User: What chemical problem does this site on the DUF732 domain-containing protein of Mycobacterium sp. 1465703.0 pose for a nanobody?

Target: MEYVYDVMVRRHYNFANPDEAVKYGYGICDNLRGNASYAQIMGDVKRDVMPNDEFAANYLVSYAVNLLCPAQIWQLRNSAAGYQPPAQ

Starting nanobody: QVQLVESGGRLVQTGGSLRLSCAASGDLSGVVLMGWFRQAPGKEREFVAAIRWSTGRTYYADSVAGRFTISRDNAKNTVALQMNSLKPEDTAIYYCAAATLDDEGNFEDYWGQGTQVTVSS

Co-folded model of the target and the binder:
């Protein structure tokens, strides 16, 4: 699965195994269906997987949605309008 | 940059059929998804159908599932929406849309100008 390759091999996210990476990715999809915003999802990812790294969190969110629930791409994009990363 | 041009919108009777077409041009190298949205007067734009550009996998809104079929012709860079069993509530401006994704995880959206579909009772 391209998603697992991207998050466990190309990018060094802290998932224990492929099954956990897949479950997390579908969890993002479920949150979108529940009307979670891009900002909420980004906040969760930074806490859960990568410490406070805006690029790494965005990459994971975008690729999870693109590969696991692409019908939600435009929903994700619409909820990202006006998003500004927290100051670091 | 992606340019999208819709065609095929017209007046049809309830129960009729209509085929919309969308021609894509420009730099298509990042396109991951193409699809259709619609907007009826006084309503928000809503998702209708999408097709994954690389695989041809299709996705539909519940309101059109089983009646509409999205398809592509990669040789012509076109996407089509076959609309059957049309109802007055399908009346809307139909917009072709594309989404691109780059290697850094950044999406970009592109929209056509729209084509009017009117379904009379």
């Amino acid at each position: 699965m391209e998603y697992v390759y991207d998050v466990m091999v190309r990018r060094h996210y802290n998932f224990a195994n492929p099954d956990e990476a897949v479950k997390y990715g579908y969890g993002i999809c479920d949150n979108l269906r529940g009307n979670a915003s891009y900002a909420q999802i980004m906040g969760d990812v930074k806490r859960d997987v990568m410490p406070n790294d805006e690029f790494a969190a965005n990459y994971l969110v975008s690729y999870a949605v693109n590969l696991l629930c692409p019908a939600q791409i435009w929903q994700l994009r619409n909820s990202a309008a006006g998003y500004q990363p927290p100051a670091q | 940059q992606v340019q999208l041009v819709e065609s095929g919108g017209r007046l049809v009777q309830t129960g009729g059929s209509l085929r919309l077409s969308c021609a894509a041009s420009g730099d298509l190298s990042g396109v991951v998804l193409m699809g259709w949205f619609r907007q009826a007067p006084g309503k928000e734009r809503e998702f209708v159908a999408a097709i994954r550009w690389s695989t041809g996998r299709t996705y539909y809104a519940d309101s059109v599932a089983g009646r509409f079929t999205i398809s592509r012709d990669n040789a012509k860079n076109t996407v089509a929406l076959q609309m059957n069993s049309l109802k007055p509530e399908d009346t809307a401006i139909y917009y072709c849309a594309a989404a691109t994704l780059d290697d850094e995880g950044n999406f970009e959206d592109y929209w056509g100008q729209g084509t009017q579909v009117t379904v009379s009772s």

Reply: The binder must cover a hydrophobic patch on the target's helices, P70, I73 and W74, while satisfying polar N58, S62, N66 and charged R77 nearby. Every structure and binding outcome here is computed, with nothing measured. Numbering is sequential along each chain, not an antibody scheme.

User: What happens with binder substitutions G35T and G105S? G35 grazes target W74, and the backbone of G105, in CDR3, hydrogen-bonds to target N58 and S62.

Reply: Computed binding goes down sharply, with no reliable pose. Either new side chain may crowd a spot that suits glycine.

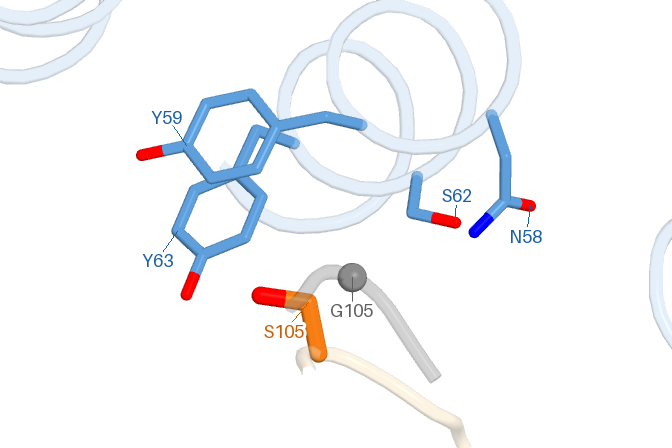
G105S near target N58, S62 and Y63, with the old residue gray, the new one orange and the target blue. These views use one predicted model apiece and draw its polar contacts as dashes; some don't hold up in repeat predictions, and the text doesn't count them.

User: And Y59F with D109E? Binder Y59, in CDR2, rests on target P70 and A71, while D109 hydrogen-bonds to W74 and forms a salt bridge with R77.

Reply: The modelled interaction gets weaker, and its geometry is uncertain. Glutamate keeps the charge but may overreach, or the lost tyrosine hydroxyl may matter.

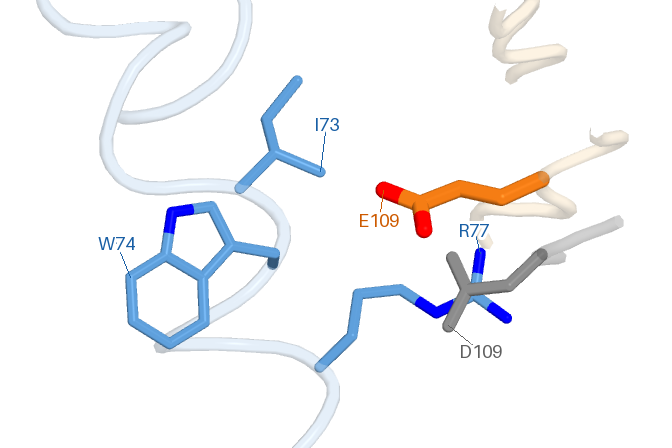
D109E beside target I73, W74 and R77.

User: What about L33S and R52V? L33, in CDR1, covers target P70, I73 and W74; R52, in CDR2, contacts P70 and hydrogen-bonds to the backbone and side chain of N66.

Reply: The pair is predicted to impair binding severely, leaving no dependable placement. Serine probably uncovers the hydrophobic patch, and valine's side chain cannot donate hydrogen bonds.

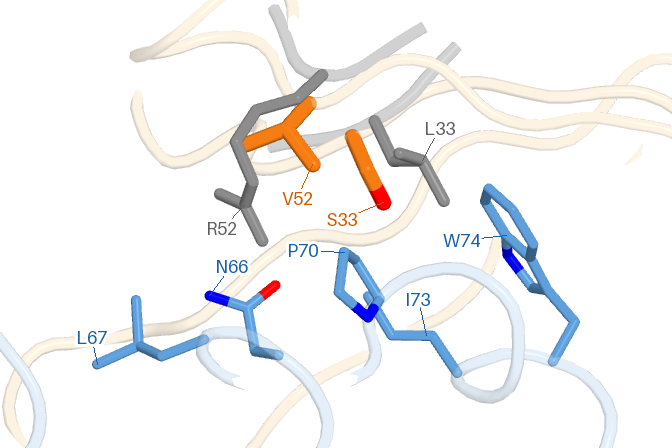
R52V and L33S with target N66, P70, I73 and W74.

User: Suppose Y59W replaces the ring on target P70 and A71, and G105V the glycine bonded to N58 and S62?

Reply: Computed binding drops steeply, and no clear pose emerges. Both add bulk, and branched valine could distort the loop's backbone.

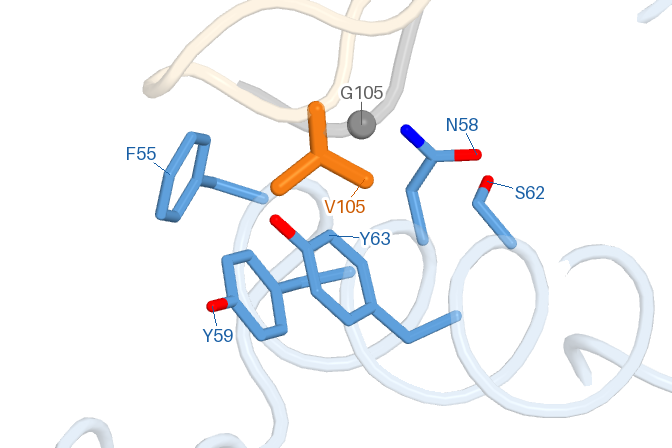
G105V near target F55, N58 and S62.

User: How do V32F and L101Q fare? V32, in CDR1, leans on target N66; L101, in CDR3, on Y63 and N66.

Reply: The modelled interaction gets much weaker, without a trustworthy arrangement. Phenylalanine may crowd N66, or glutamine may replace leucine's nonpolar surface poorly.

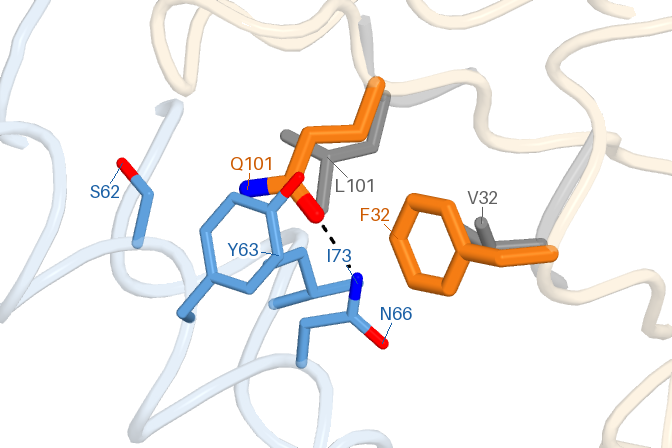
L101Q and V32F around target Y63 and N66.

User: What of A50Q with F107G? A50, in CDR2, just brushes target W74. F107, in CDR3, lies against S62, N66, I73 and R77, with a backbone hydrogen bond to R77.

Reply: This variant is predicted to impair binding greatly, and its position is unresolved. Removing the ring likely leaves a cavity, while glutamine brings a polar group toward the hydrophobic patch.

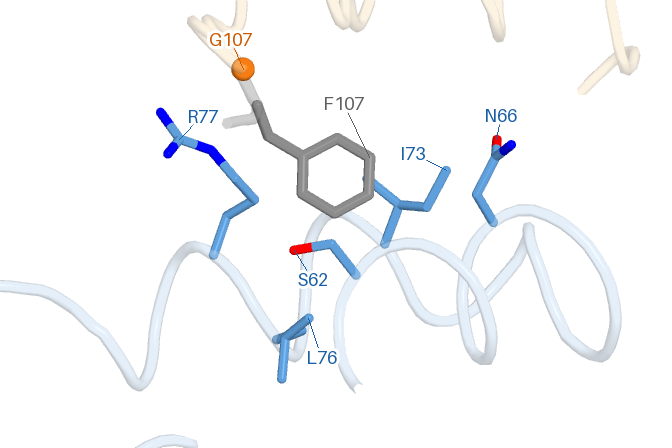
F107G among target S62, N66, I73 and R77.

User: And E104D with N106Y? In CDR3, E104 touches target F55, and N106 hydrogen-bonds to N58.

Reply: Computed binding goes up, so this variant becomes the parent sequence. D104 still touches F55, and Y106 packs against N58 in place of the hydrogen bond. Binder A50 settles onto W74 and E108 gains a salt bridge with R77, while D102 loses its backbone bond to Y63. A small repositioning of the loop may explain the gain, but neither substitution can be credited alone.

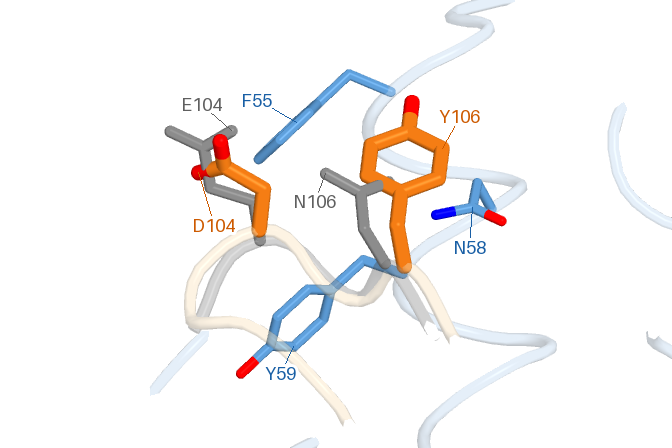
E104D and N106Y beside target F55 and N58.

User: From that parent, what do Y106F and F107K do? Y106 sits on target N58; F107 now contacts S62, N66, I73 and L76, keeping its backbone bond to R77.

Reply: Computed binding goes far down, with no credible pose. Lysine would put a positive charge among nonpolar residues and near R77, plausibly costing more than the missing hydroxyl.

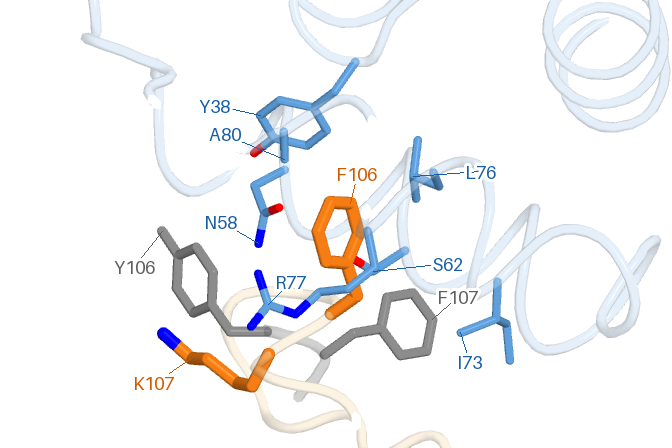
F107K and Y106F near target N58, I73, L76 and R77.

User: How about A99M and L101T, in CDR3? A99 touches target W74, and L101 touches N66.

Reply: The modelled interaction becomes far weaker, and the placement is doubtful. Methionine may not fit alanine's space, and threonine may fall short of N66.

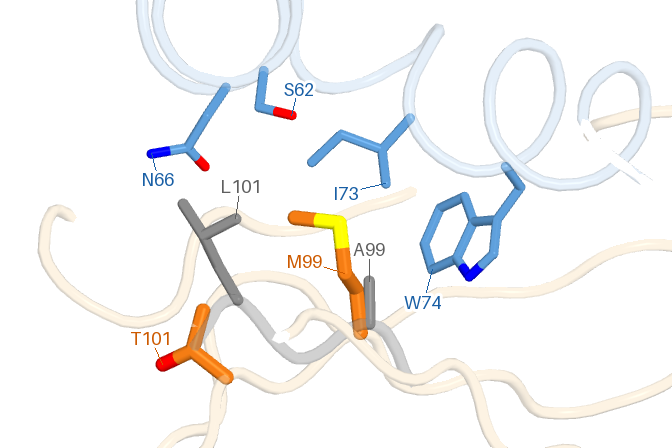
A99M and L101T with target N66, I73 and W74.

User: What if A50Y and Y106W enlarge the residues on target W74 and N58, respectively?

Reply: They are predicted to impair binding heavily, and no definite complex forms in the model. Either rigid ring could be too large for its spot.

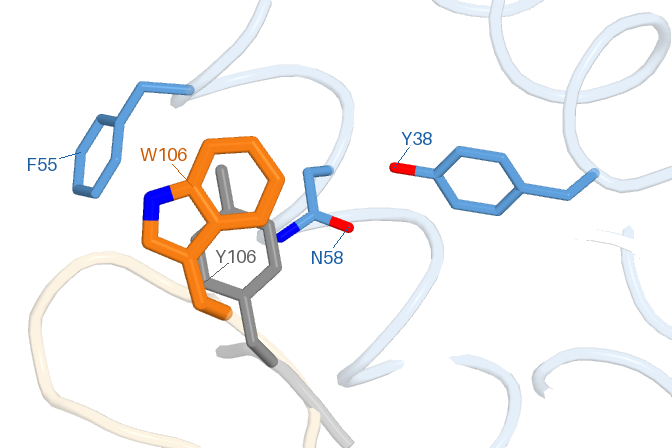
Y106W near target Y38, F55 and N58.

User: And Y59L with Y106H, replacing the binder tyrosines on target P70 and A71 and on N58?

Reply: Computed binding falls a long way, leaving the pose unsettled. Leucine loses the flat face against proline and histidine offers a smaller ring, so packing may suffer at either place.

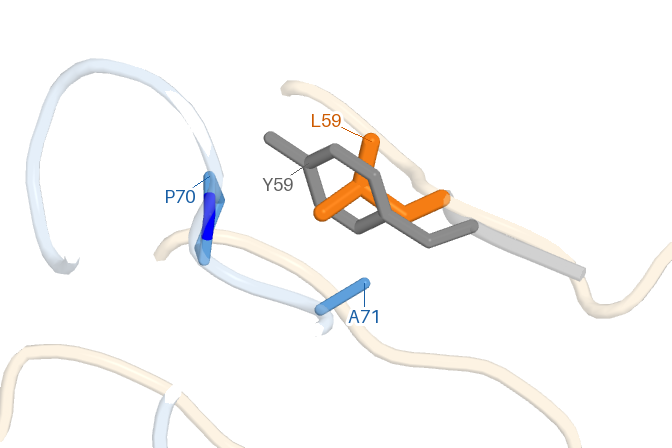
Y59L beside target P70 and A71.

User: What about L33Y, on target P70, I73 and W74, together with G105L, where the backbone binds N58 and S62?

Reply: The modelled interaction weakens markedly, with no convincing fit. Tyrosine may overfill the patch, and leucine, like serine and valine earlier, may lack room at 105.

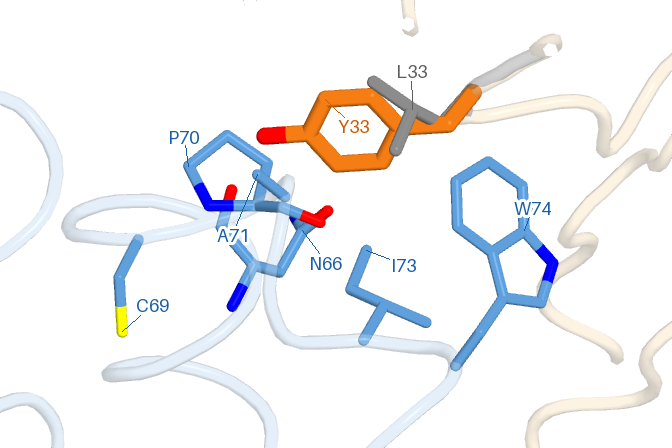
L33Y against target P70, I73 and W74.

User: How do G35D and F107Y do? G35 has only a glancing contact with target W74, and F107 fills the space by S62, N66, I73 and L76.

Reply: A large drop in computed binding follows, and the docking is unclear. Burying a carboxylate or a hydroxyl without a partner could be costly.

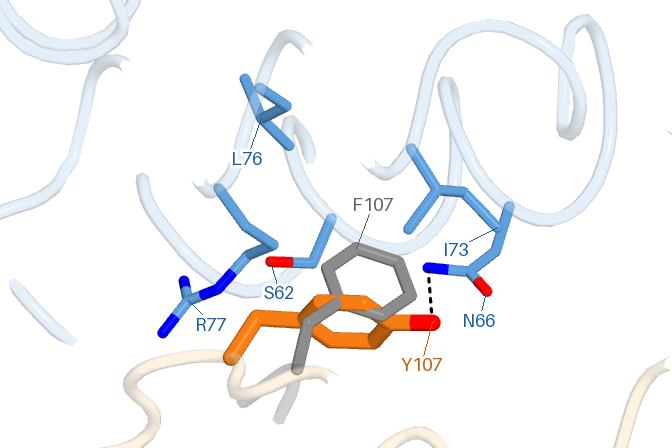
F107Y among target S62, N66, I73 and L76.

User: And L33F with F107W? L33 spans target P70, I73 and W74, with F107 also on I73 and its neighbors.

Reply: The combination is predicted to impair binding substantially. W107 gains a hydrogen bond to S62 and binder D109 one to W74. However, F33, F47 and A50 all lose contact with W74, and R52 leaves P70. The larger rings seem to push the binder off the hydrophobic patch, which extra hydrogen bonds do not offset.

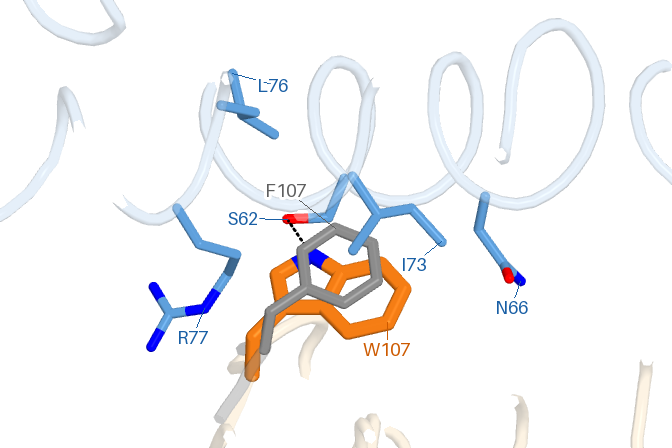
F107W with target S62, N66, I73 and R77.

User: What do R52K and G105E give? R52 hydrogen-bonds to target N66 and touches P70; G105 bonds through its backbone to N58 and S62.

Reply: The modelled interaction gets much weaker, with no secure orientation. Lysine keeps the charge but may not reproduce arginine's bonding geometry, and glutamate again adds a side chain at 105.

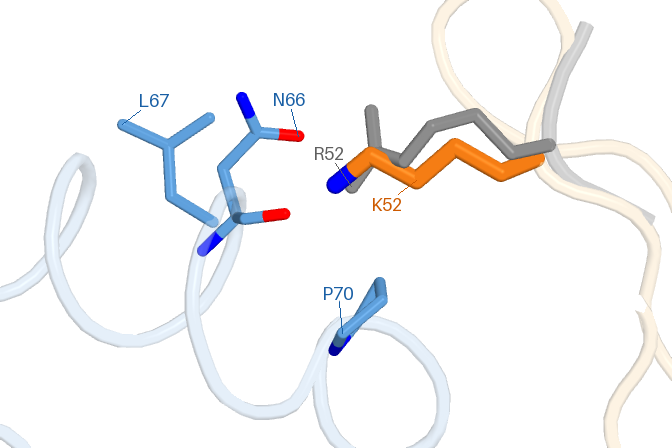
R52K near target N66, L67 and P70.

User: What about A50M and E108W? A50 contacts target W74, and E108, in CDR3, pairs with R77.

Reply: Computed binding goes down strongly, and the pose is indeterminate. Tryptophan cannot keep the salt bridge, a possible cause, though this variant alone cannot separate the two substitutions.

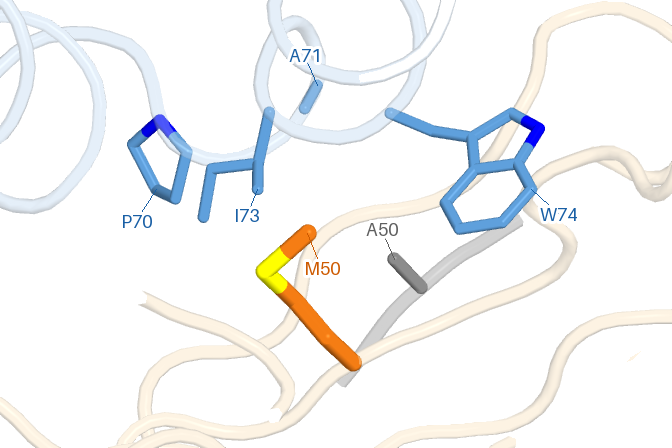
A50M beside target P70, A71 and W74.

User: And A50M with F107I? A50 is on target W74; F107 is on S62, N66, I73 and L76, with its backbone bonded to R77.

Reply: This pair is predicted to improve binding and is carried forward. M50 reaches P70 and A71 as well as W74. I107 contacts S62, I73 and R77 and keeps the backbone bond. Binder A99 gains I73, while F47 leaves W74 and R52 loses its packing on N66 and P70. Flexible methionine probably fills out the patch, with the smaller isoleucine perhaps letting it settle. Since A50M is tolerated here, E108W looks the likelier cause of the previous loss.

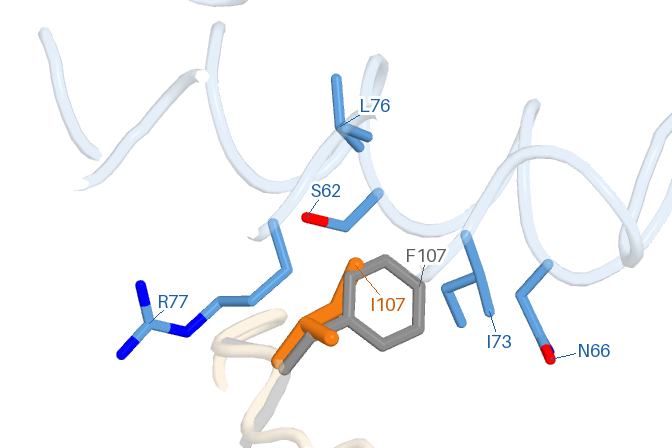
F107I among target S62, I73, L76 and R77.

User: Which design is best overall?

Reply: The one carrying A50M, E104D, N106Y and F107I. Its modelled interaction is far stronger than the starting design's, and its interface is confidently predicted.

Final nanobody: QVQLVESGGRLVQTGGSLRLSCAASGDLSGVVLMGWFRQAPGKEREFVAMIRWSTGRTYYADSVAGRFTISRDNAKNTVALQMNSLKPEDTAIYYCAAATLDDDGYIEDYWGQGTQVTVSS

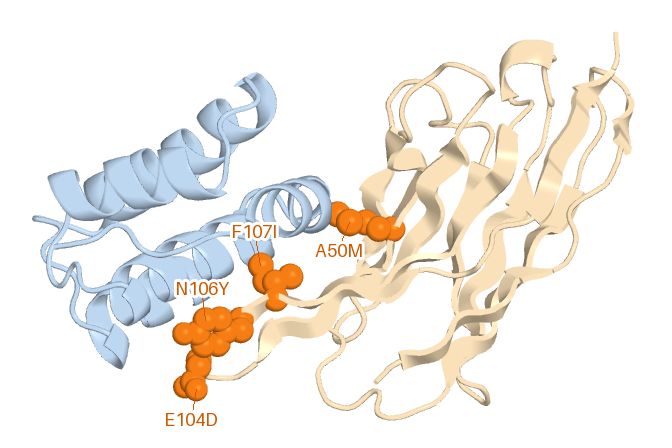
The final complex, target pale blue and binder pale orange, with side chains that differ from the start as orange spheres.

User: What does this target want from a binder?

Reply: The predictions favor close nonpolar cover of target P70, I73 and W74. Binder L33, M50 and I107 provide it, with small A97 and A99 and aromatic F37, Y59 and W111 around them. At the polar rim, they favor arginine at 52 for target N66, glycine at 105 for backbone bonds to N58 and S62, and acidic E108 and D109 beside R77. Binder L101 covers Y63 and N66, while D104 and Y106 rest on F55 and N58.

They disfavor side chains at 35 and 105, aromatic rings at 33 and 50, and glycine, lysine or larger rings at 107. Because every substitution came with a partner, these preferences at single positions remain inferences.